Mutating a minibinder against ureidoglycolate lyase

The target is ureidoglycolate lyase from Paracoccaceae: MLLKPEPLLPESFAPFGTLIETEDAERCSLGDGHATLYHRLARIDPGEGASAIVSIIRARRWPNRMLERLERHPKSTRTLIPMTTEDWVLVVAHGERPKAEDCRLFHAFGDQGVQYDPGIWHHPLLILTQSQEFLLIERDGAPCEGLEEITLDPPASLPWP

The starting minibinder is: MLKELLKKAKSIEEFYFYFLKAFSSFTKELNGGGGPLTRDEKAELFQEGFEILEKIFQEIKEQ

Predicted structure:
Amino acid sequence: MLLKPEPLLPESFAPFGTLIETEDAERCSLGDGHATLYHRLARIDPGEGASAIVSIIRARRWPNRMLERLERHPKSTRTLIPMTTEDWVLVVAHGERPKAEDCRLFHAFGDQGVQYDPGIWHHPLLILTQSQEFLLIERDGAPCEGLEEITLDPPASLPWP
Amino acid sequence: MLKELLKKAKSIEEFYFYFLKAFSSFTKELNGGGGPLTRDEKAELFQEGFEILEKIFQEIKEQ
């Protein structure tokens, strides 16, 4: 099943989480009008027993056209914000045992980040350039601790050469 | 740009990818040249452009 791309919008993304963007955000003027605060774009939830930490992901373009695996973090939010202006792509699904038809593929504009709600399935980062860096806010712990994975059978097809 | 995208793609999968890259470049040029598009304007262009170009691509490929 080839995933059709759709633009990243708050209404269509609402089942999966929150957009990190300035559109429609609460605004506060700072520094006598020389700066604008876009306030409370998302609330970080690291879950009980840990704090939130900041990481950077340096992603390389995905070489495989098949979506075979998804991952999720069942007890915490995961926040991804591009550190460049390039557009990017994300794949999400909700449910306990998602199938290819449950997957949504979103085209994110370069000024959009996302926060996945706890337990939302997602693919590792898809990018349109050869490399791209992302700010990540996640639950503290050993790398990949608490990560759940699922195999899609049959797999989905990605629009990726 | 449009004709190049339709000719360059050999399959529907390649069309989707080339569309994503072309759209990203196109919106960057517009913002630099004429003022920023809003999120909703970009989304509308994305959906309308994708639907139109996908239909044309399928028609060309079937000929």

All structures and outcomes here are computed rather than measured, and real binding may differ.

True or false: mutating the binder's serine 24 to isoleucine is predicted to outperform the reference, the best design so far, which at this point is the starting one.

Result: False, it is predicted to underperform. Ser24, in helix 2, hydrogen bonds to target Asp87. Isoleucine reaches target His107 but has no hydroxyl to keep that bond, and the binder also loses its links from Lys21 to the target's Leu128 backbone and from Lys28 to Glu86. These polar losses may outweigh the added contact, and the mutation is dropped.

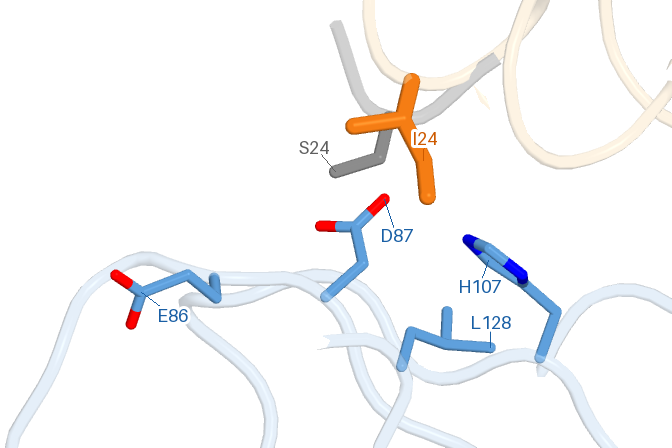
Serine 24 to isoleucine near target Asp87 and His107, with the old side chain gray, the new one orange and target residues blue. These views use one predicted model apiece and draw its polar contacts as dashes; the discussion ignores those that don't recur across predictions.

If we mutate isoleucine 12 to leucine, should we expect the binder to improve?

Result: No, expect no meaningful change. Both side chains rest against target Leu2 from helix 2, and their matching size and hydrophobicity probably make them interchangeable here. The reference stays.

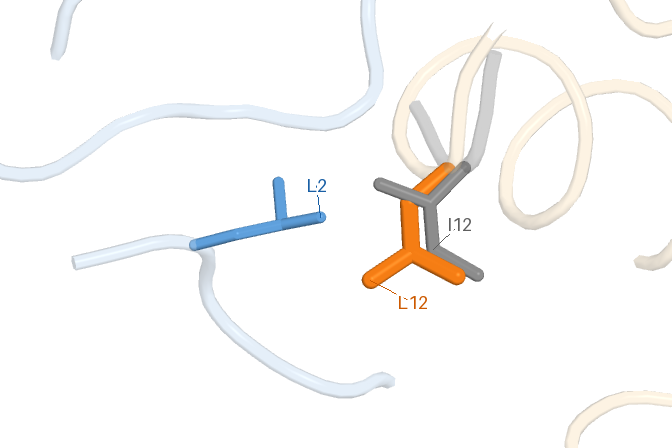
Isoleucine 12 to leucine beside target Leu2.

Is the candidate with phenylalanine 23 to glutamine predicted to bind more tightly than the reference?

Result: No, predicted binding is far weaker. Phe23 in helix 2 lies against target Phe109, and with glutamine the binder can no longer be placed reliably. A polar amide is presumably a poor substitute for a ring against this aromatic surface. Phe23 stays.

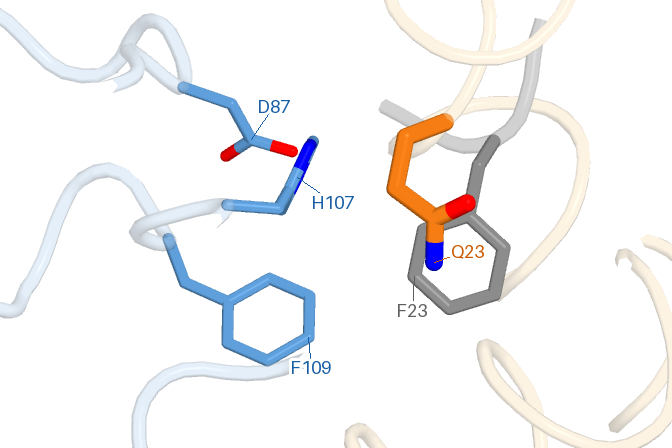
Phenylalanine 23 to glutamine with target Asp87, His107 and Phe109.

True or false: a candidate with glutamate 13 to valine, lysine 28 to tyrosine, lysine 42 to asparagine and glutamine 47 to methionine is predicted to outperform the reference.

Result: False, it is predicted to do much worse, with no dependable bound structure. In the reference, Glu13 touches target Leu2, Gln47 grazes Pro7, and Lys28 and Lys42 form salt bridges with target Glu86 and Asp111. Neutralizing the lysines is a plausible cause, though no mutation is isolated. None is kept.

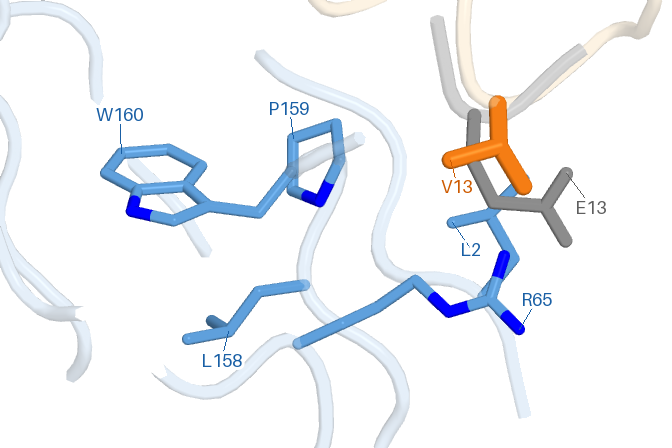
Glutamate 13 to valine near target Leu2, Arg65 and Pro159.

If we introduce tyrosine 16 to valine, leucine 20 to arginine, arginine 39 to histidine and phenylalanine 50 to valine, should we expect improvement?

Result: No, expect a steep decline, with the binder's placement left uncertain. Tyr16, Leu20 and Phe50 surround target Pro5, while Arg39 in helix 3 pairs with target Glu21 and Asp24. Shrinking the rings, putting a charge on a hydrophobic patch and giving up salt bridges could each hurt. The candidate is discarded.

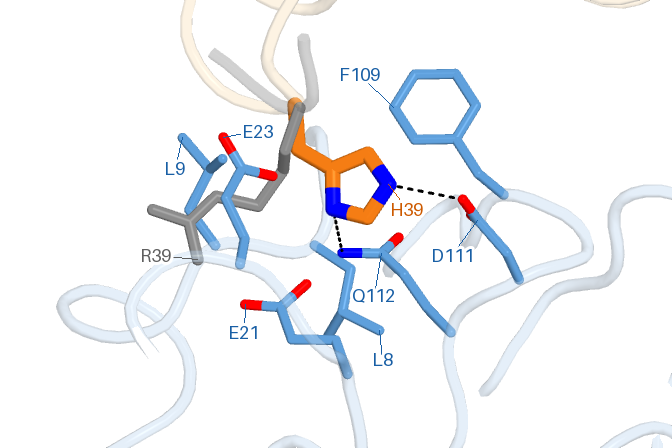
Arginine 39 to histidine near target Leu9, Glu21 and Glu23.

Is the candidate with glutamate 13 to alanine and glycine 32 to alanine predicted to bind more tightly than the reference?

Result: Yes, it is predicted to bind more tightly, and it becomes the reference. Ala13 still touches target Leu2, now without a charge, and Ala32 brushes Thr85, where glycine made no steady contact. Binder Ser24 shifts its hydrogen bond to the backbone of target Asp87, while Thr27 and Asn31 gain bonds to Asp87 and the Thr85 backbone. Alanine favors helices and may steady helix 2, but the two mutations' contributions cannot be separated.

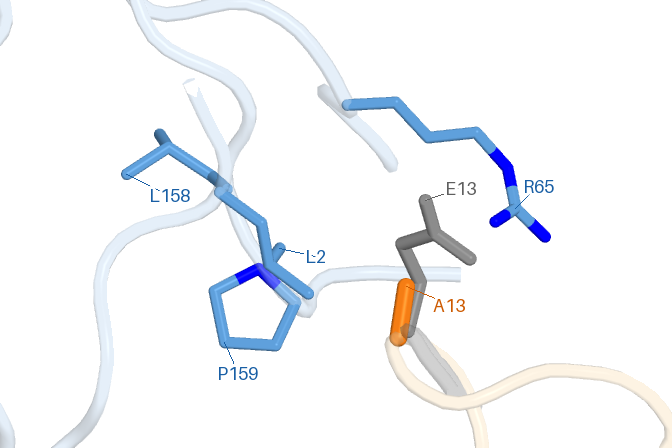
Glutamate 13 to alanine near target Leu2, Leu158 and Pro159.

True or false: a candidate with tyrosine 16 to leucine, lysine 21 to arginine, alanine 43 to valine and glutamine 47 to glutamate is predicted to outperform the reference.

Result: False, it is predicted to fall far short. Leu16 keeps tyrosine's target partners, Val43 adds Phe109 to Pro7 and Leu9, and Glu47 meets Pro7. However, Arg21 loses lysine's bond to the target's Leu128 backbone and sits near the similarly charged Arg61, and binder Phe50 leaves target Lys4 and Pro5. These changes may contribute, without clearly explaining so large a drop. Nothing is carried forward.

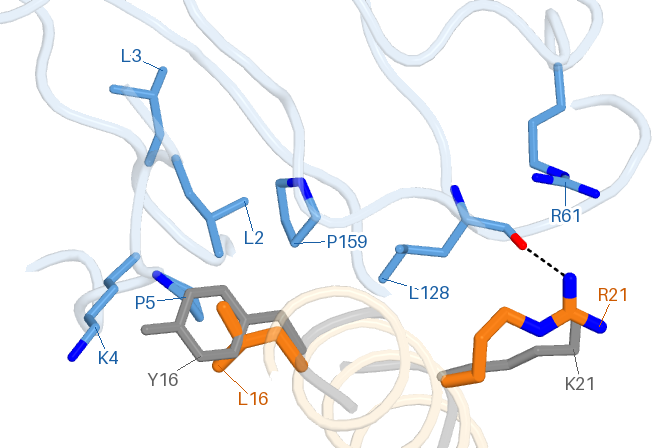
Tyrosine 16 to leucine and lysine 21 to arginine near target Pro5, Arg61 and Leu128.

If we introduce lysine 21 to glutamate, phenylalanine 23 to isoleucine, serine 24 to alanine and phenylalanine 50 to valine, should we expect improvement?

Result: No, expect a large decline, and no trustworthy complex emerges. The mutations remove the groups that bond to the target backbone at Leu128 and Asp87, along with the rings against target Phe109 and Pro5. The outcome fits a need for Phe23, though any of the four could matter. The reference stands.

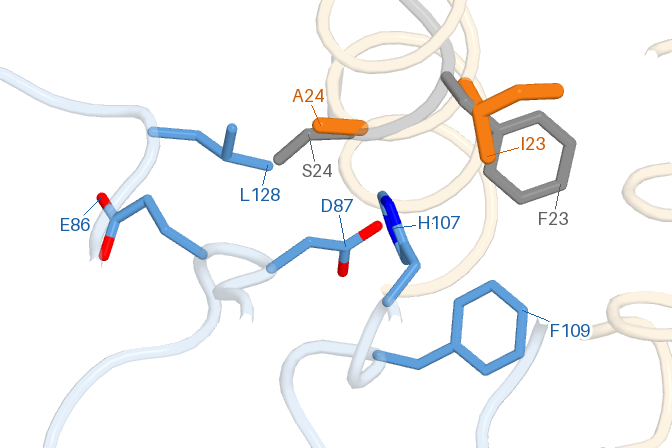
Serine 24 to alanine and phenylalanine 23 to isoleucine near target Asp87, His107 and Phe109.

Is the candidate with leucine 20 to methionine predicted to bind more tightly than the reference?

Result: Yes, predicted binding is tighter, and Met20 joins the reference. From helix 2, leucine touches target Pro5, His107 and Leu128; methionine keeps these and also reaches Val89 and Pro159. Its longer, flexible chain probably fills this largely hydrophobic site better. The gain comes even though binder Thr27 and Asn31 lose their hydrogen bonds, suggesting those are dispensable.

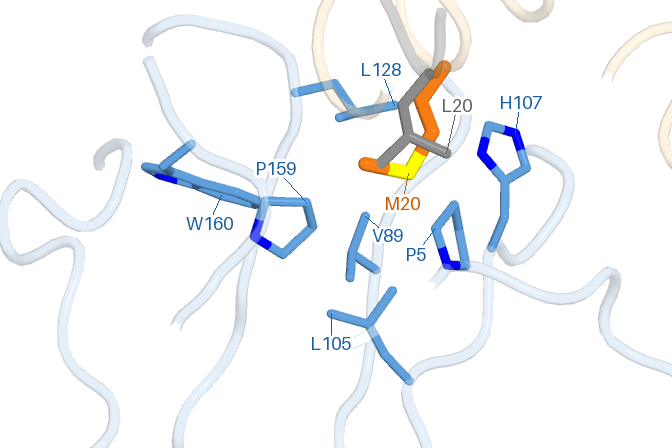
Leucine 20 to methionine among target Pro5, Val89, His107, Leu128 and Pro159.

True or false: mutating threonine 38 to serine is predicted to outperform the reference.

Result: False, the two are predicted to tie. Either residue only skims target Glu23 from the loop before helix 3, so threonine's extra methyl seems to matter little. Thr38 remains.

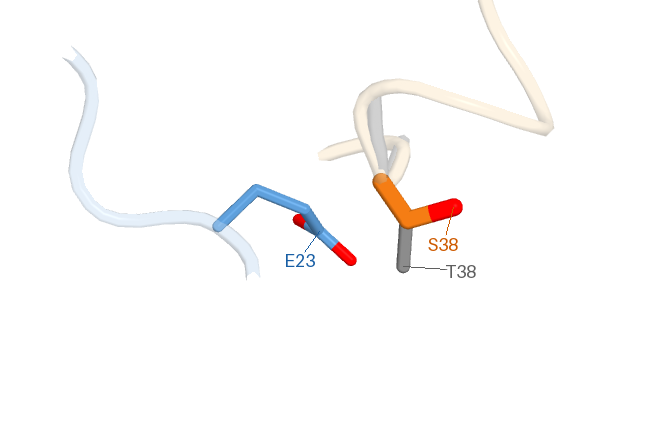
Threonine 38 to serine beside target Glu23.

If we introduce lysine 28 to alanine, arginine 39 to lysine, lysine 42 to arginine and glutamate 54 to lysine, should we expect improvement?

Result: No, expect a decline. The swaps at 39 and 42 preserve the salt bridges to target Glu21, Asp24 and Asp111. Ala28, however, gives up target Thr85 and Glu86, and Lys54 loses the pairing with target Lys4, which turns to binder Glu51. The lost pairings are the likelier cost, though this is not tested separately. The mutations are dropped.

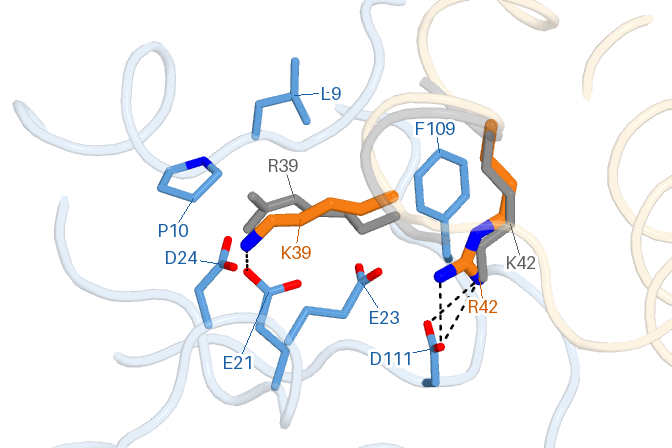
Arginine 39 to lysine and lysine 42 to arginine near target Glu21, Asp24 and Asp111.

Is the candidate with alanine 13 to isoleucine and phenylalanine 46 to methionine predicted to bind more tightly than the reference?

Result: No, predicted binding is much weaker. Ile13 adds target Pro159 and Trp160 to its Leu2 contact. Met46 in helix 3 keeps target Pro7 and His107 and gains Phe109, but lets go of Pro5 and Glu6. Binder Met20 also loses target Val89, and Lys21 its backbone bond. Either the bulk at 13 or the missing ring at 46 may shift the fit, and neither mutation is kept.

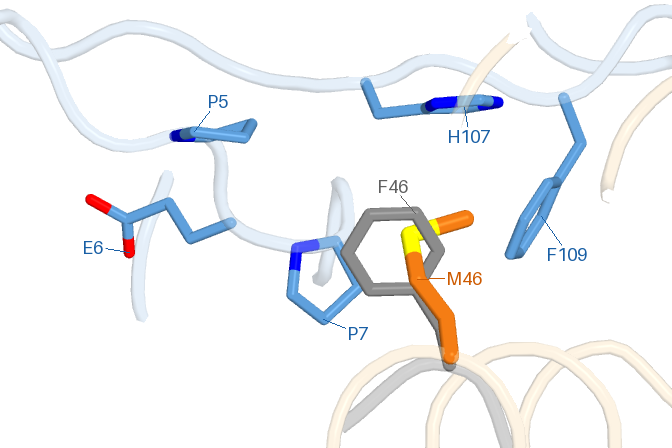
Phenylalanine 46 to methionine with target Pro5, Glu6, Pro7, His107 and Phe109.

True or false: a candidate with phenylalanine 17 to isoleucine, methionine 20 to tyrosine, lysine 21 to leucine and arginine 39 to leucine is predicted to outperform the reference.

Result: False, it is predicted to do far worse and finds no convincing position on the target. The ring against target Trp160 and Pro161 is gone, a rigid tyrosine replaces the adaptable Met20, and leucines can make neither Lys21's hydrogen bond nor Arg39's salt bridges. The blame cannot be divided, and the reference holds.

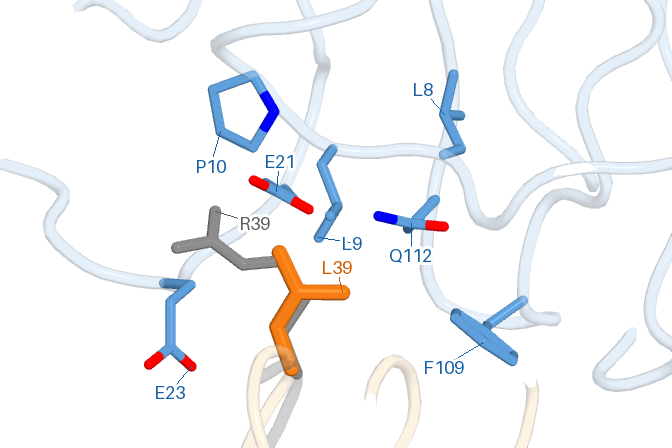
Arginine 39 to leucine near target Leu9, Pro10, Glu21 and Glu23.

If we mutate phenylalanine 17 to tyrosine, should we expect the binder to improve?

Result: No, expect no meaningful change. The ring, in helix 2, still lies against target Leu128, Trp160 and Pro161. Its new hydroxyl bonds to target Arg61, and binder Lys21 is no longer near that positive charge, yet neither brings a clear gain, perhaps because water competes for such bonds. Phe17 stays.

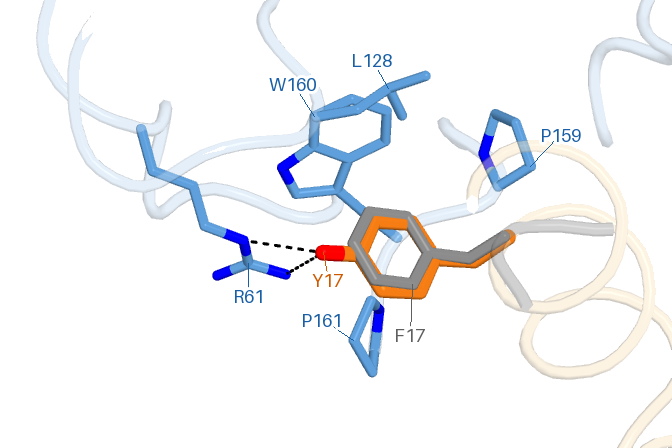
Phenylalanine 17 to tyrosine with target Arg61, Leu128, Trp160 and Pro161.

Is the candidate with alanine 13 to tryptophan and methionine 20 to tryptophan predicted to bind more tightly than the reference?

Result: No, predicted binding is far weaker. Trp13 spreads from target Leu2 onto Lys4 and Pro5, while Trp20 trades Pro5, Val89 and Pro159 for Asp87 and Thr129. Binder Tyr16 moves from target Leu2 and Lys4 to Val89 and His107. The large rings appear to force helix 2 into a different fit, and both are rejected.

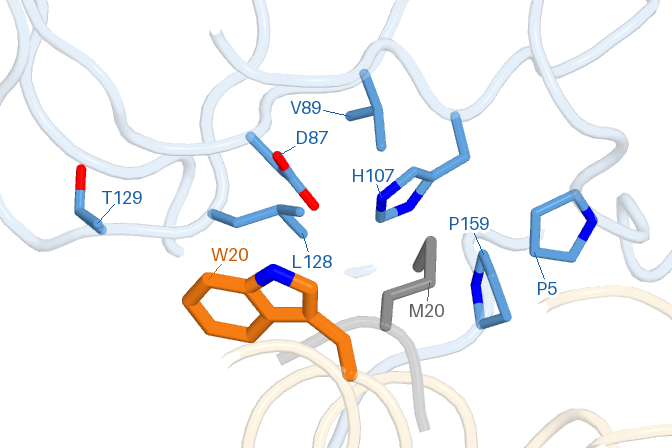
Methionine 20 to tryptophan near target Asp87, Val89, His107 and Leu128.

True or false: a candidate with isoleucine 12 to leucine, proline 36 to isoleucine, phenylalanine 50 to leucine and glutamate 62 to alanine is predicted to outperform the reference.

Result: True, it is predicted to outperform it, and all four mutations enter the reference. Leu12 sits more firmly against target Leu2, although this mutation alone tied earlier. Leu50 keeps target Lys4 but loses Pro5. Position 36 in the loop and position 62 in helix 3 make no steady target contact before or after. The contacts do not explain the gain, which might arise within the binder's own fold.

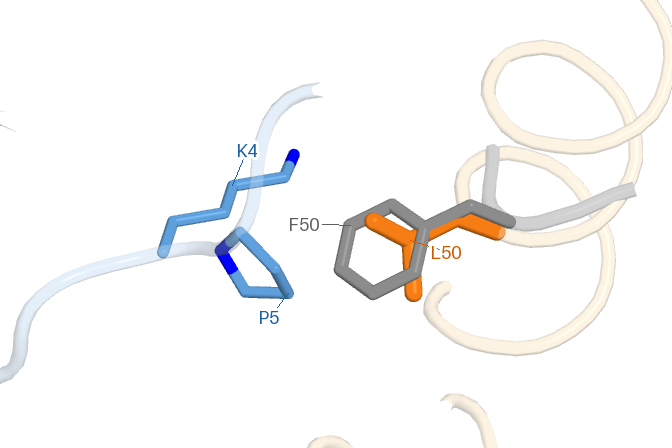
Phenylalanine 50 to leucine beside target Lys4 and Pro5.

If we introduce phenylalanine 46 to leucine and leucine 50 to valine, should we expect improvement?

Result: No, expect a decline. Val50 still touches target Lys4, and Leu46 keeps Pro7 and His107 but no longer reaches Pro5. Methionine at 46 lost that same contact, hinting that the ring is needed to span this stretch, though valine may share the cost. Neither is adopted.

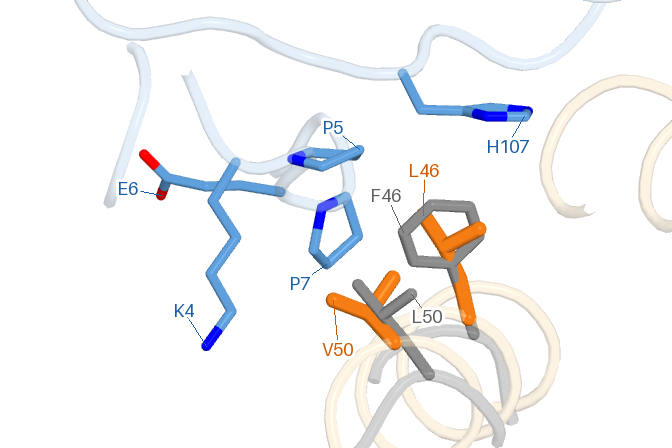
Phenylalanine 46 to leucine and leucine 50 to valine near target Lys4, Pro5, Pro7 and His107.

Is the candidate with arginine 39 to tyrosine, lysine 42 to isoleucine, glutamine 47 to valine and glutamate 54 to tryptophan predicted to bind more tightly than the reference?

Result: No, predicted binding is much weaker, and the bound arrangement is unresolved. Besides altering the contact with target Pro7, these mutations remove the charges that pair helix 3 with target Glu21, Asp24, Asp111 and Lys4. Hydrophobic replacements probably cannot satisfy those partners. The reference is unchanged.

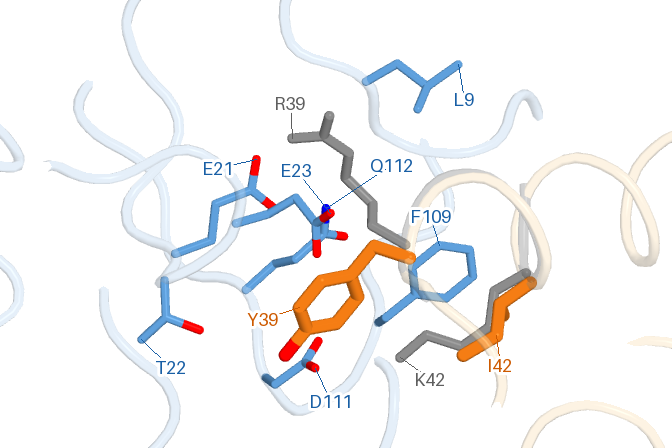
Arginine 39 to tyrosine and lysine 42 to isoleucine, overlaid on the reference's pose near target Glu21, Phe109 and Asp111.

True or false: a candidate with serine 24 to isoleucine and glutamine 47 to lysine is predicted to outperform the reference.

Result: False, the two are predicted to tie. Ile24 again trades a hydrogen bond with target Asp87 for contact with His107, and Lys47 touches Pro7 as glutamine does. Binder Phe46 gains target Glu6, while Met20 loses Val89 and Lys42 its bridge to Asp111. Isoleucine 24 alone did worse earlier, so its effect may depend on Lys47 or the intervening mutations. The reference stays.

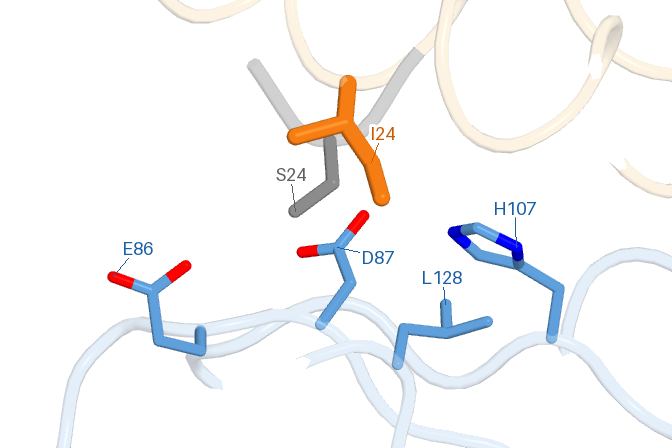
Serine 24 to isoleucine near target Glu86, Asp87 and His107.

The best design overall carries Leu12, Ala13, Met20, Ala32, Ile36, Leu50 and Ala62, has a confidently modelled interface, and is predicted to bind far better than the start: MLKELLKKAKSLAEFYFYFMKAFSSFTKELNAGGGILTRDEKAELFQEGLEILEKIFQEIKAQ

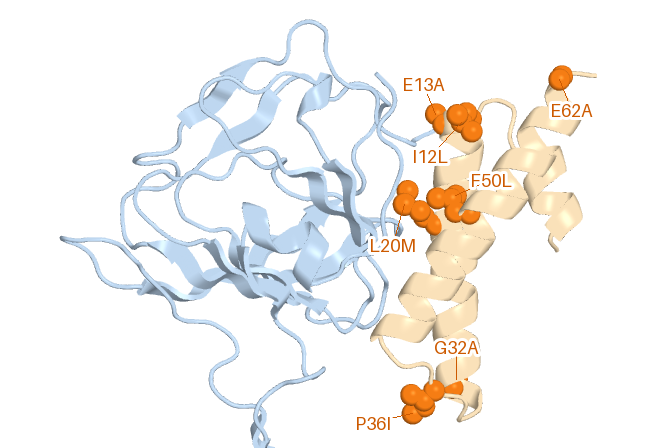
The final complex, with the target pale blue, the binder pale orange and side chains that differ from the start as orange spheres.

Against this target, the predictions favor a closely fitted hydrophobic face on helices 2 and 3. The clearest evidence is for a flexible methionine at binder position 20, reaching target Val89 and Pro159, and for phenylalanine at 23 against target Phe109. Position 17 accepts phenylalanine or tyrosine against target Trp160 and Pro161. Combined mutations suggest keeping Tyr16 and Phe46 around target Pro5, and a small residue at 13.

Around that face, the predictions favor complementary charges: binder Lys28 for target Glu86, Arg39 for Glu21 and Asp24, Lys42 for Asp111, and Glu54 for Lys4. Binder Lys21 and Ser24 supply hydrogen bonds to the target backbone, though Ser24 is not always needed. Positions 12 and 38 tolerate conservative swaps. The predictions disfavor glutamine at 23, bulky rings at 13 and 20, and stripping several charges at once, and new contacts are no guarantee of improvement when established ones are lost.